# Editing a nanobody against a bacterial EndoU nuclease domain

The target was an EndoU nuclease domain-containing protein from Bacteroidota.

Target sequence: MFPATWSNSKIMHAVSNVAINNQWVQQTGRAGAALTRSGHPVRFVVEGIYEGTKIRVIMTHTEIITAFTIR

Starting nanobody, numbered sequentially like the target: QVQLVESGGGLVQTGGSLRLSCAASGRTSSIFNMGWFRQAPGKEREFVSSIIWGNGLTFYANSVKGRFTISRDNAKNTVYLQMNSLKAEDTAVYYCAAISISSLFRGPHDNMDYWGQGTQVTVSS

All structures and binding effects described here were computed, not measured.

## CDR3 beside the target's T62 and E63

The first mutant, G107S in CDR3, was predicted to be tolerated, scoring level with the starting design. Glycine and serine alike only grazed target E63, so the added hydroxyl apparently found little to do. Binder L104 lost its contact with target T62. The starting design remained the template.

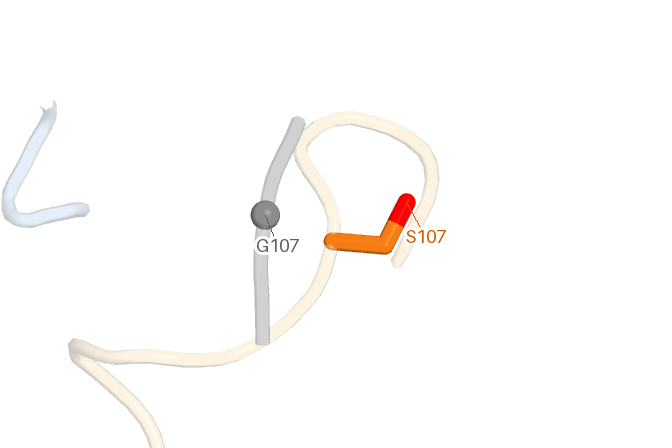
The G107S site, with no target residue near enough to draw; close-ups show old side chains in gray, new ones in orange and target residues in blue. Here and below, any dashes link polar atoms that lie close in one sampled model; the text goes by what most predictions agree on, which may be fewer bonds.

I99Q, also in CDR3, was predicted to be advantageous. Isoleucine had simply rested against target T62. Glutamine kept that contact and added a hydrogen bond to the T62 backbone, while binder N111 also came to touch T62. An amide able to reach the main chain probably suited this polar loop better than a hydrocarbon. This mutant became the template.

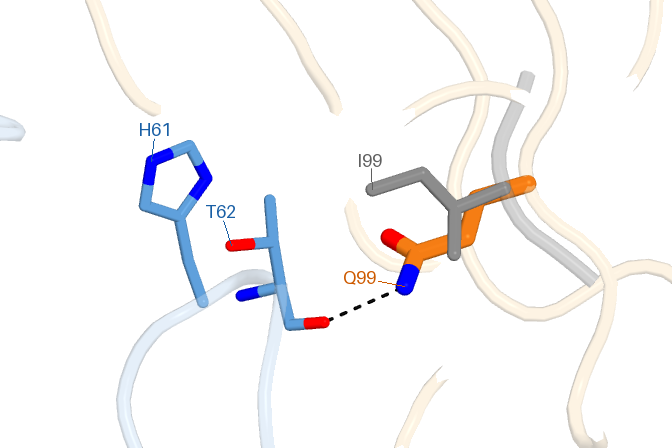
I99Q with target H61 and T62.

Combining T58S in CDR2 with Q99N and L104T in CDR3 scored far below the template. No reliable binding arrangement emerged. Binder T58 had only skimmed target G32, but Q99 had bonded to T62, and L104 had lain against target T62, E63 and I64 while pairing backbones with I64. Shortening both CDR3 side chains may have undermined that region, though the individual effects could not be separated.

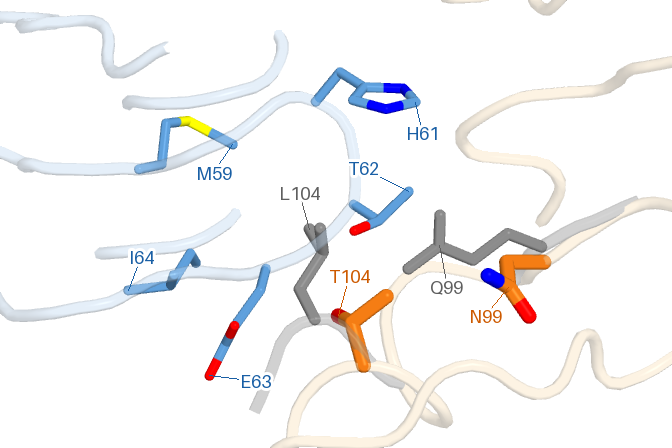
L104T and Q99N laid onto the earlier pose, with target M59 and H61 through I64.

## CDR2 and the surface around target W24

L57P was predicted to be severely damaging. Leucine had touched both W24 and F44 of the target, whereas proline reached only W24. Binder F105 also lost target S16. New contacts, from binder F32 to target A19 and from binder N55 to target I20 and N21, did not compensate. Proline's short reach and constrained backbone may have distorted CDR2.

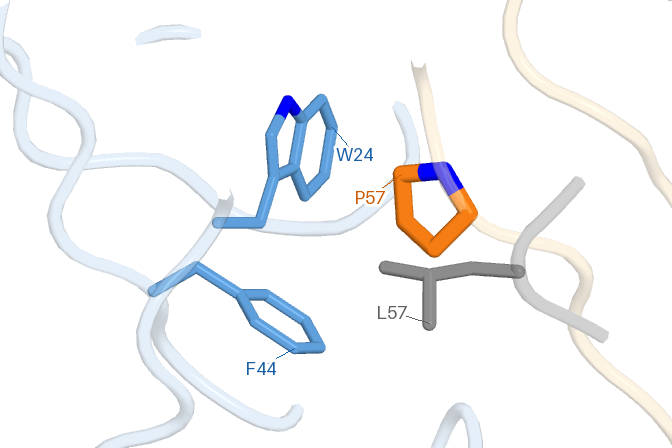
L57P with target W24 and F44.

The mutant F59Y scored far below the template too. Phenylalanine had sat against target F44 and H61, but with tyrosine the complex could not be placed with confidence. Since the only difference was a hydroxyl, the site probably lacked either room or a hydrogen-bond partner for it.

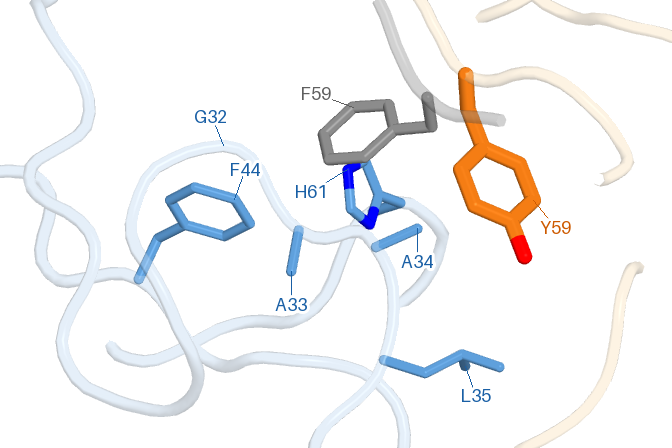
F59Y with target G32 through L35, F44 and H61.

With G54S, the design scored above the template. Glycine had made no consistent contact, while serine nestled against the target's helical I20 and hydrogen-bonded to its backbone. A small hydroxyl side chain seemed well matched to this main-chain partner. G54S joined I99Q in the template.

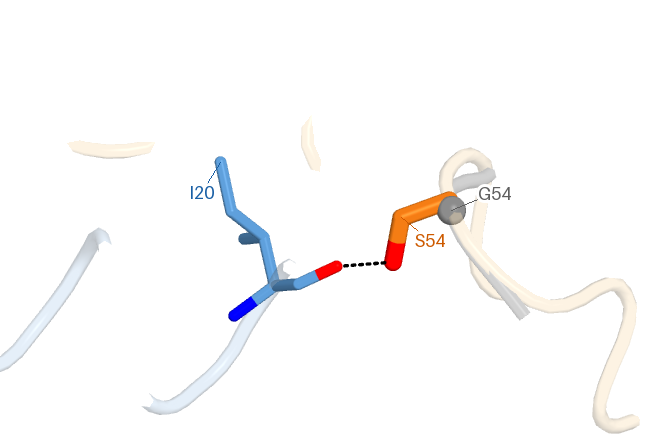
G54S with target I20.

## Around the target's H61 and T62 loop

T58I, L104K and the CDR3 edit N111H were together predicted to be highly damaging. The model gave no trustworthy complex. Binder T58 had been marginal at target G32, but L104 had covered target T62 through I64, and N111 had hydrogen-bonded to T62. Putting a charge beside the nonpolar I64 was a plausible cost, as was replacing the amide, but neither was tested alone.

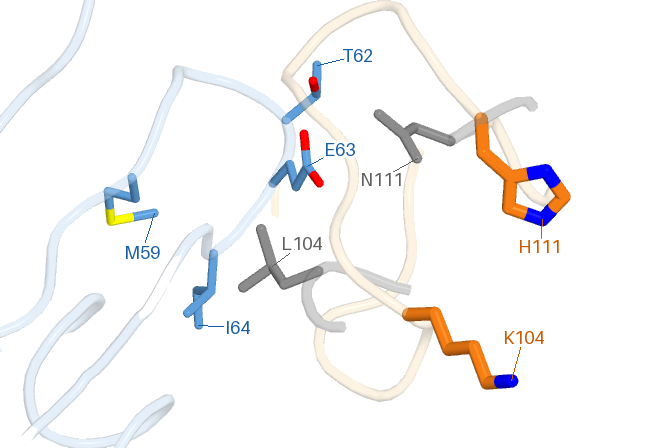
L104K and N111H laid onto the earlier pose, with target M59, T62, E63 and I64.

Next came N33S in CDR1, S50N in CDR2 and P108G in CDR3, a combination predicted to be advantageous. Binder N33 had bonded to the backbone of target H61, and S33 made no lasting contact. However, N50 picked up a bond to that backbone while keeping the H61 hydrogen bond that serine had made. Removing the proline loosened contact with target E63. Position 50 may have taken over the job of 33, although no edit could be credited individually. All three entered the template.

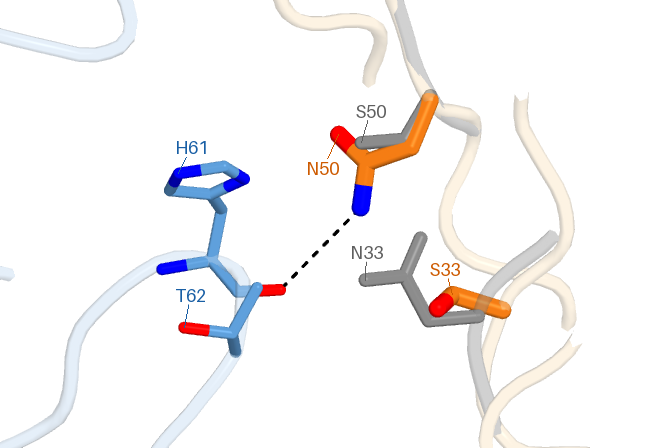
S50N and N33S with target H61 and T62.

A mutant carrying N50S with Q99E and H109L in CDR3 scored far below the new template. The bonds from binder N50 to target H61 and from Q99 to target T62 disappeared. Instead, E99 formed a salt bridge with target R43, S50 brushed target H40, and position 109, previously without a steady partner, brushed target T28. Binder F32 lost target M59, and L104 lost T62. The salt bridge apparently belonged to a shifted, less favorable fit.

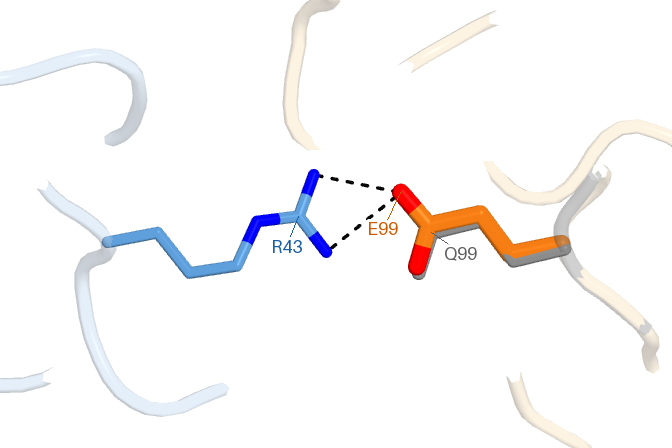
Q99E with target R43, the old binder laid onto the new pose.

The predicted effect of F32V in CDR1, together with N50S and N111R, was severely damaging. No convincing placement was found. Binder F32 had spanned target I20, W24 and M59, a hydrophobic patch that valine would struggle to cover. The other edits replaced amides bonded to the backbones of target H61 and T62, so any of the three could have contributed.

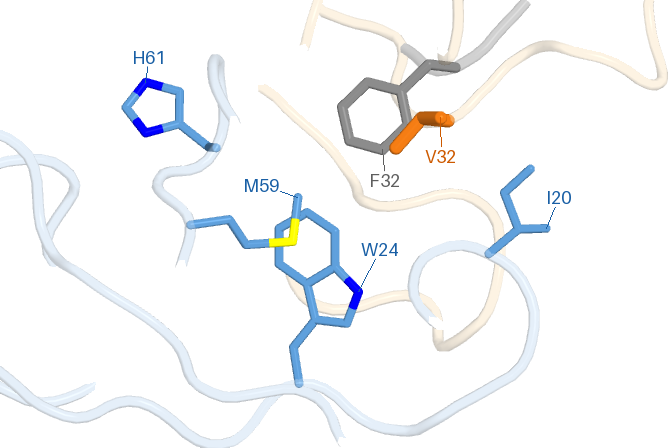
F32V with target I20, W24, M59 and H61.

## CDR3 between the target's helix and strand

L104F scored below the template. Phenylalanine kept leucine's contacts with target T62 and I64, including the backbone pairing, and added M59 and E63. Binder I101 gained target I20, and G108 bonded to E63. But binder F32 lost M59, and F105 lost target S16. The larger ring probably crowded its neighbors, so the extra contacts brought no predicted benefit. Leucine stayed.

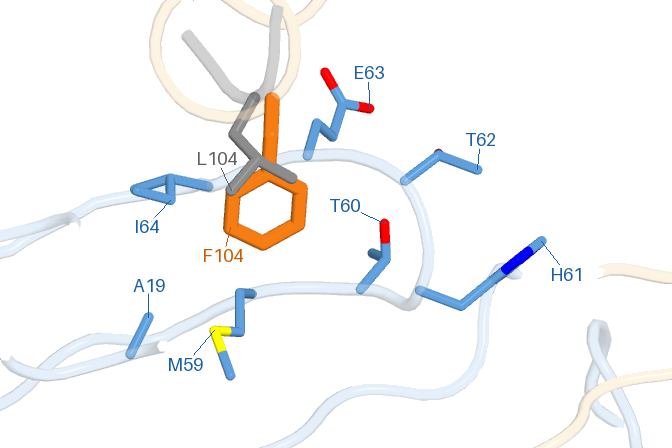
L104F with target A19 and M59 through I64.

Making F32T, F105I and G107N together was predicted to be very damaging. The binder's position became too uncertain to read new contacts. Its F32 had covered target I20, W24 and M59, and F105 had covered target M12, V15, S16 and I64, while G107 had hardly reached E63. Losing both rings was the likeliest explanation, though neither loss was isolated.

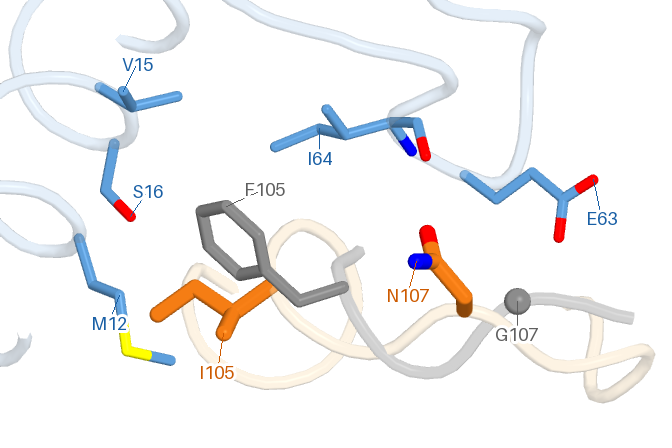
F105I and G107N with target M12, V15, S16, E63 and I64.

S102A in CDR3 was predicted to be tolerated, with no real change. Neither residue engaged the target consistently, which probably made the hydroxyl dispensable. Binder L104 lost target T62, as it had in the first mutant, again without evident cost. The template was unchanged.

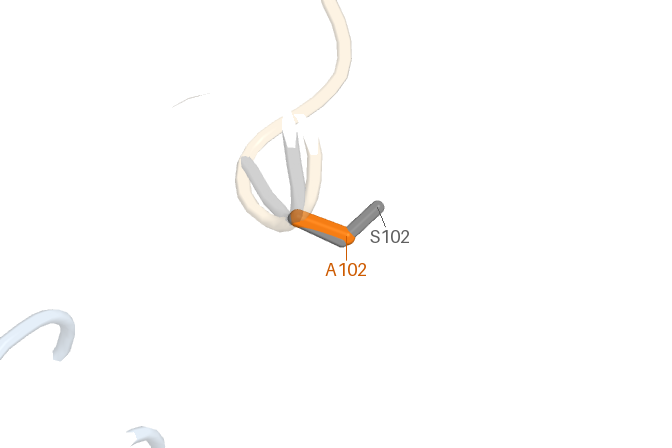
The S102A site, with no target residue near enough to draw.

Three CDR3 edits, I101F, L104H and M112Y, left the next mutant scoring far below the template. F101 pressed against target I20, which isoleucine had only skimmed, and position 112 stayed marginal at target T62. H104 kept the I64 backbone pairing, added target M59 and E63, and bonded to the T60 and E63 backbones. Binder G108 also bonded to E63. Meanwhile, binder F32 lost M59, F105 lost target S16, and S54 lost its bond to I20. The echo of L104F suggested that rings at 104 disturbed neighboring contacts, though the other edits may have added to the damage.

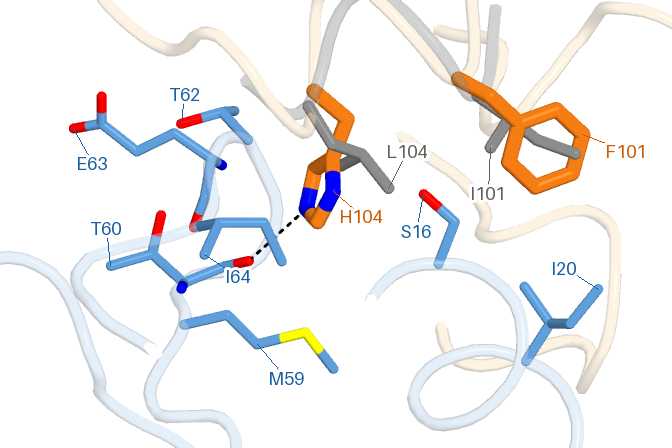
L104H and I101F with target S16, I20, M59, T60 and T62 through I64.

## The target's helix and the rim near E63

F32L, with S54I and N55G in CDR2, was predicted to be strongly damaging. The nanobody docked differently. Binder residue 32 left target I20, W24 and M59 for M12. Residue 54 left I20 for target M12, H13 and S16, bonding to S16 through its own backbone. Residue 55 traded a faint contact with W24 for one with I20. Removing the ring and hydroxyl together may have released the original fit.

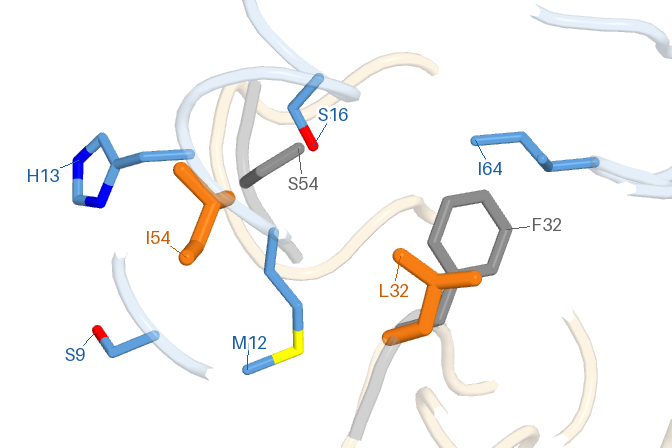
S54I and F32L with target S9, M12, H13, S16 and I64, the old binder laid onto the new pose.

G108N scored about even with the template and was not kept. Asparagine, like glycine, made only glancing contact with target E63, suggesting that its amide had no useful partner.

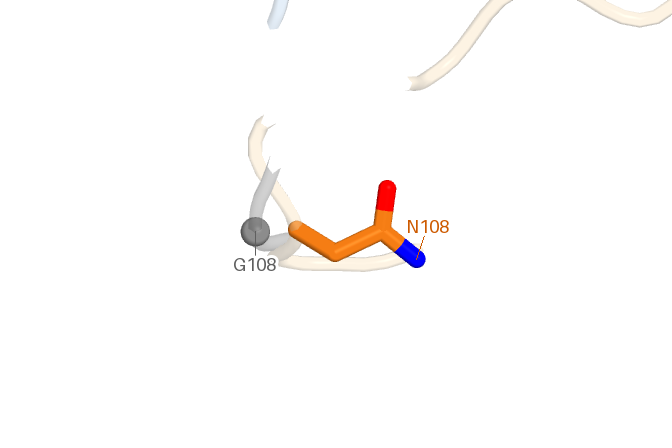
The G108N site, with no target residue near enough to draw.

G107S, retried on the current template, was again predicted to be tolerated without a gain. Both residues stayed at the fringe of target E63, and glycine was retained.

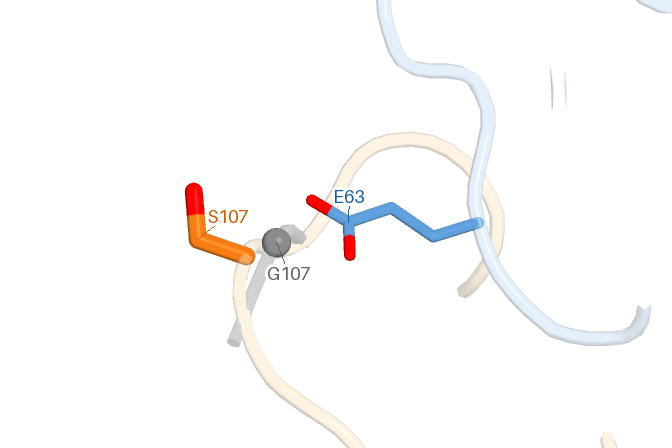
G107S with target E63.

## The whole interface

The best design carried N33S, S50N, G54S, I99Q and P108G. It scored far above the starting nanobody, and its interface was modelled with confidence.

Final sequence: QVQLVESGGGLVQTGGSLRLSCAASGRTSSIFSMGWFRQAPGKEREFVSNIIWSNGLTFYANSVKGRFTISRDNAKNTVYLQMNSLKAEDTAVYYCAAQSISSLFRGGHDNMDYWGQGTQVTVSS

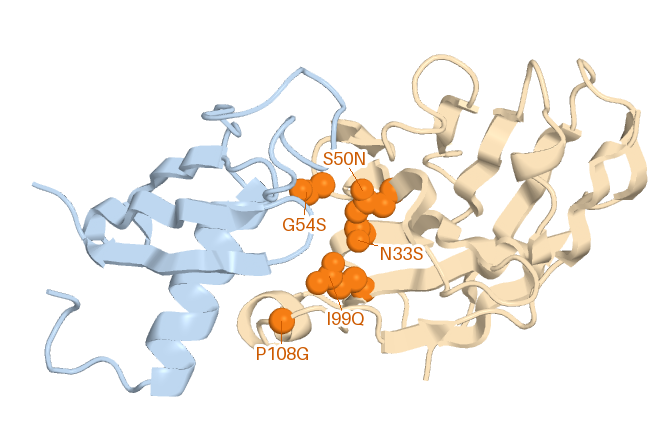
The final complex, with the target in pale blue, the binder in pale orange and side chains that differ from the start as orange spheres.

The predictions favored hydrophobic side chains over the target's nonpolar patches. Binder F32 covered I20, W24 and M59, and F105 covered M12, V15, S16 and I64, although both were replaced only alongside other edits. Single edits supported leucine at 57, beside target W24, phenylalanine at 59, against target F44 and H61, and leucine at 104, beside target I64. Binder I52 also touched W24, while framework F47, Y60 and K65 held the target's A31 to A34 loop. None of those four was edited.

Where the target offered its backbone, the predictions favored neutral hydrogen-bonding side chains on the binder: serine at 54 for I20, asparagine at 50 for H61, and glutamine at 99 and asparagine at 111 for T62. The evidence was most direct at 54 and 99. Binder positions 102, 107 and 108 accepted the small changes tried but offered no gain on their own.

The predictions argued against proline at 57, tyrosine at 59, a ring at 104, and combinations that removed the aromatic anchors or the amides facing target H61 and T62. New contacts, even a salt bridge, did not pay off in the mutants that gave up those anchoring interactions.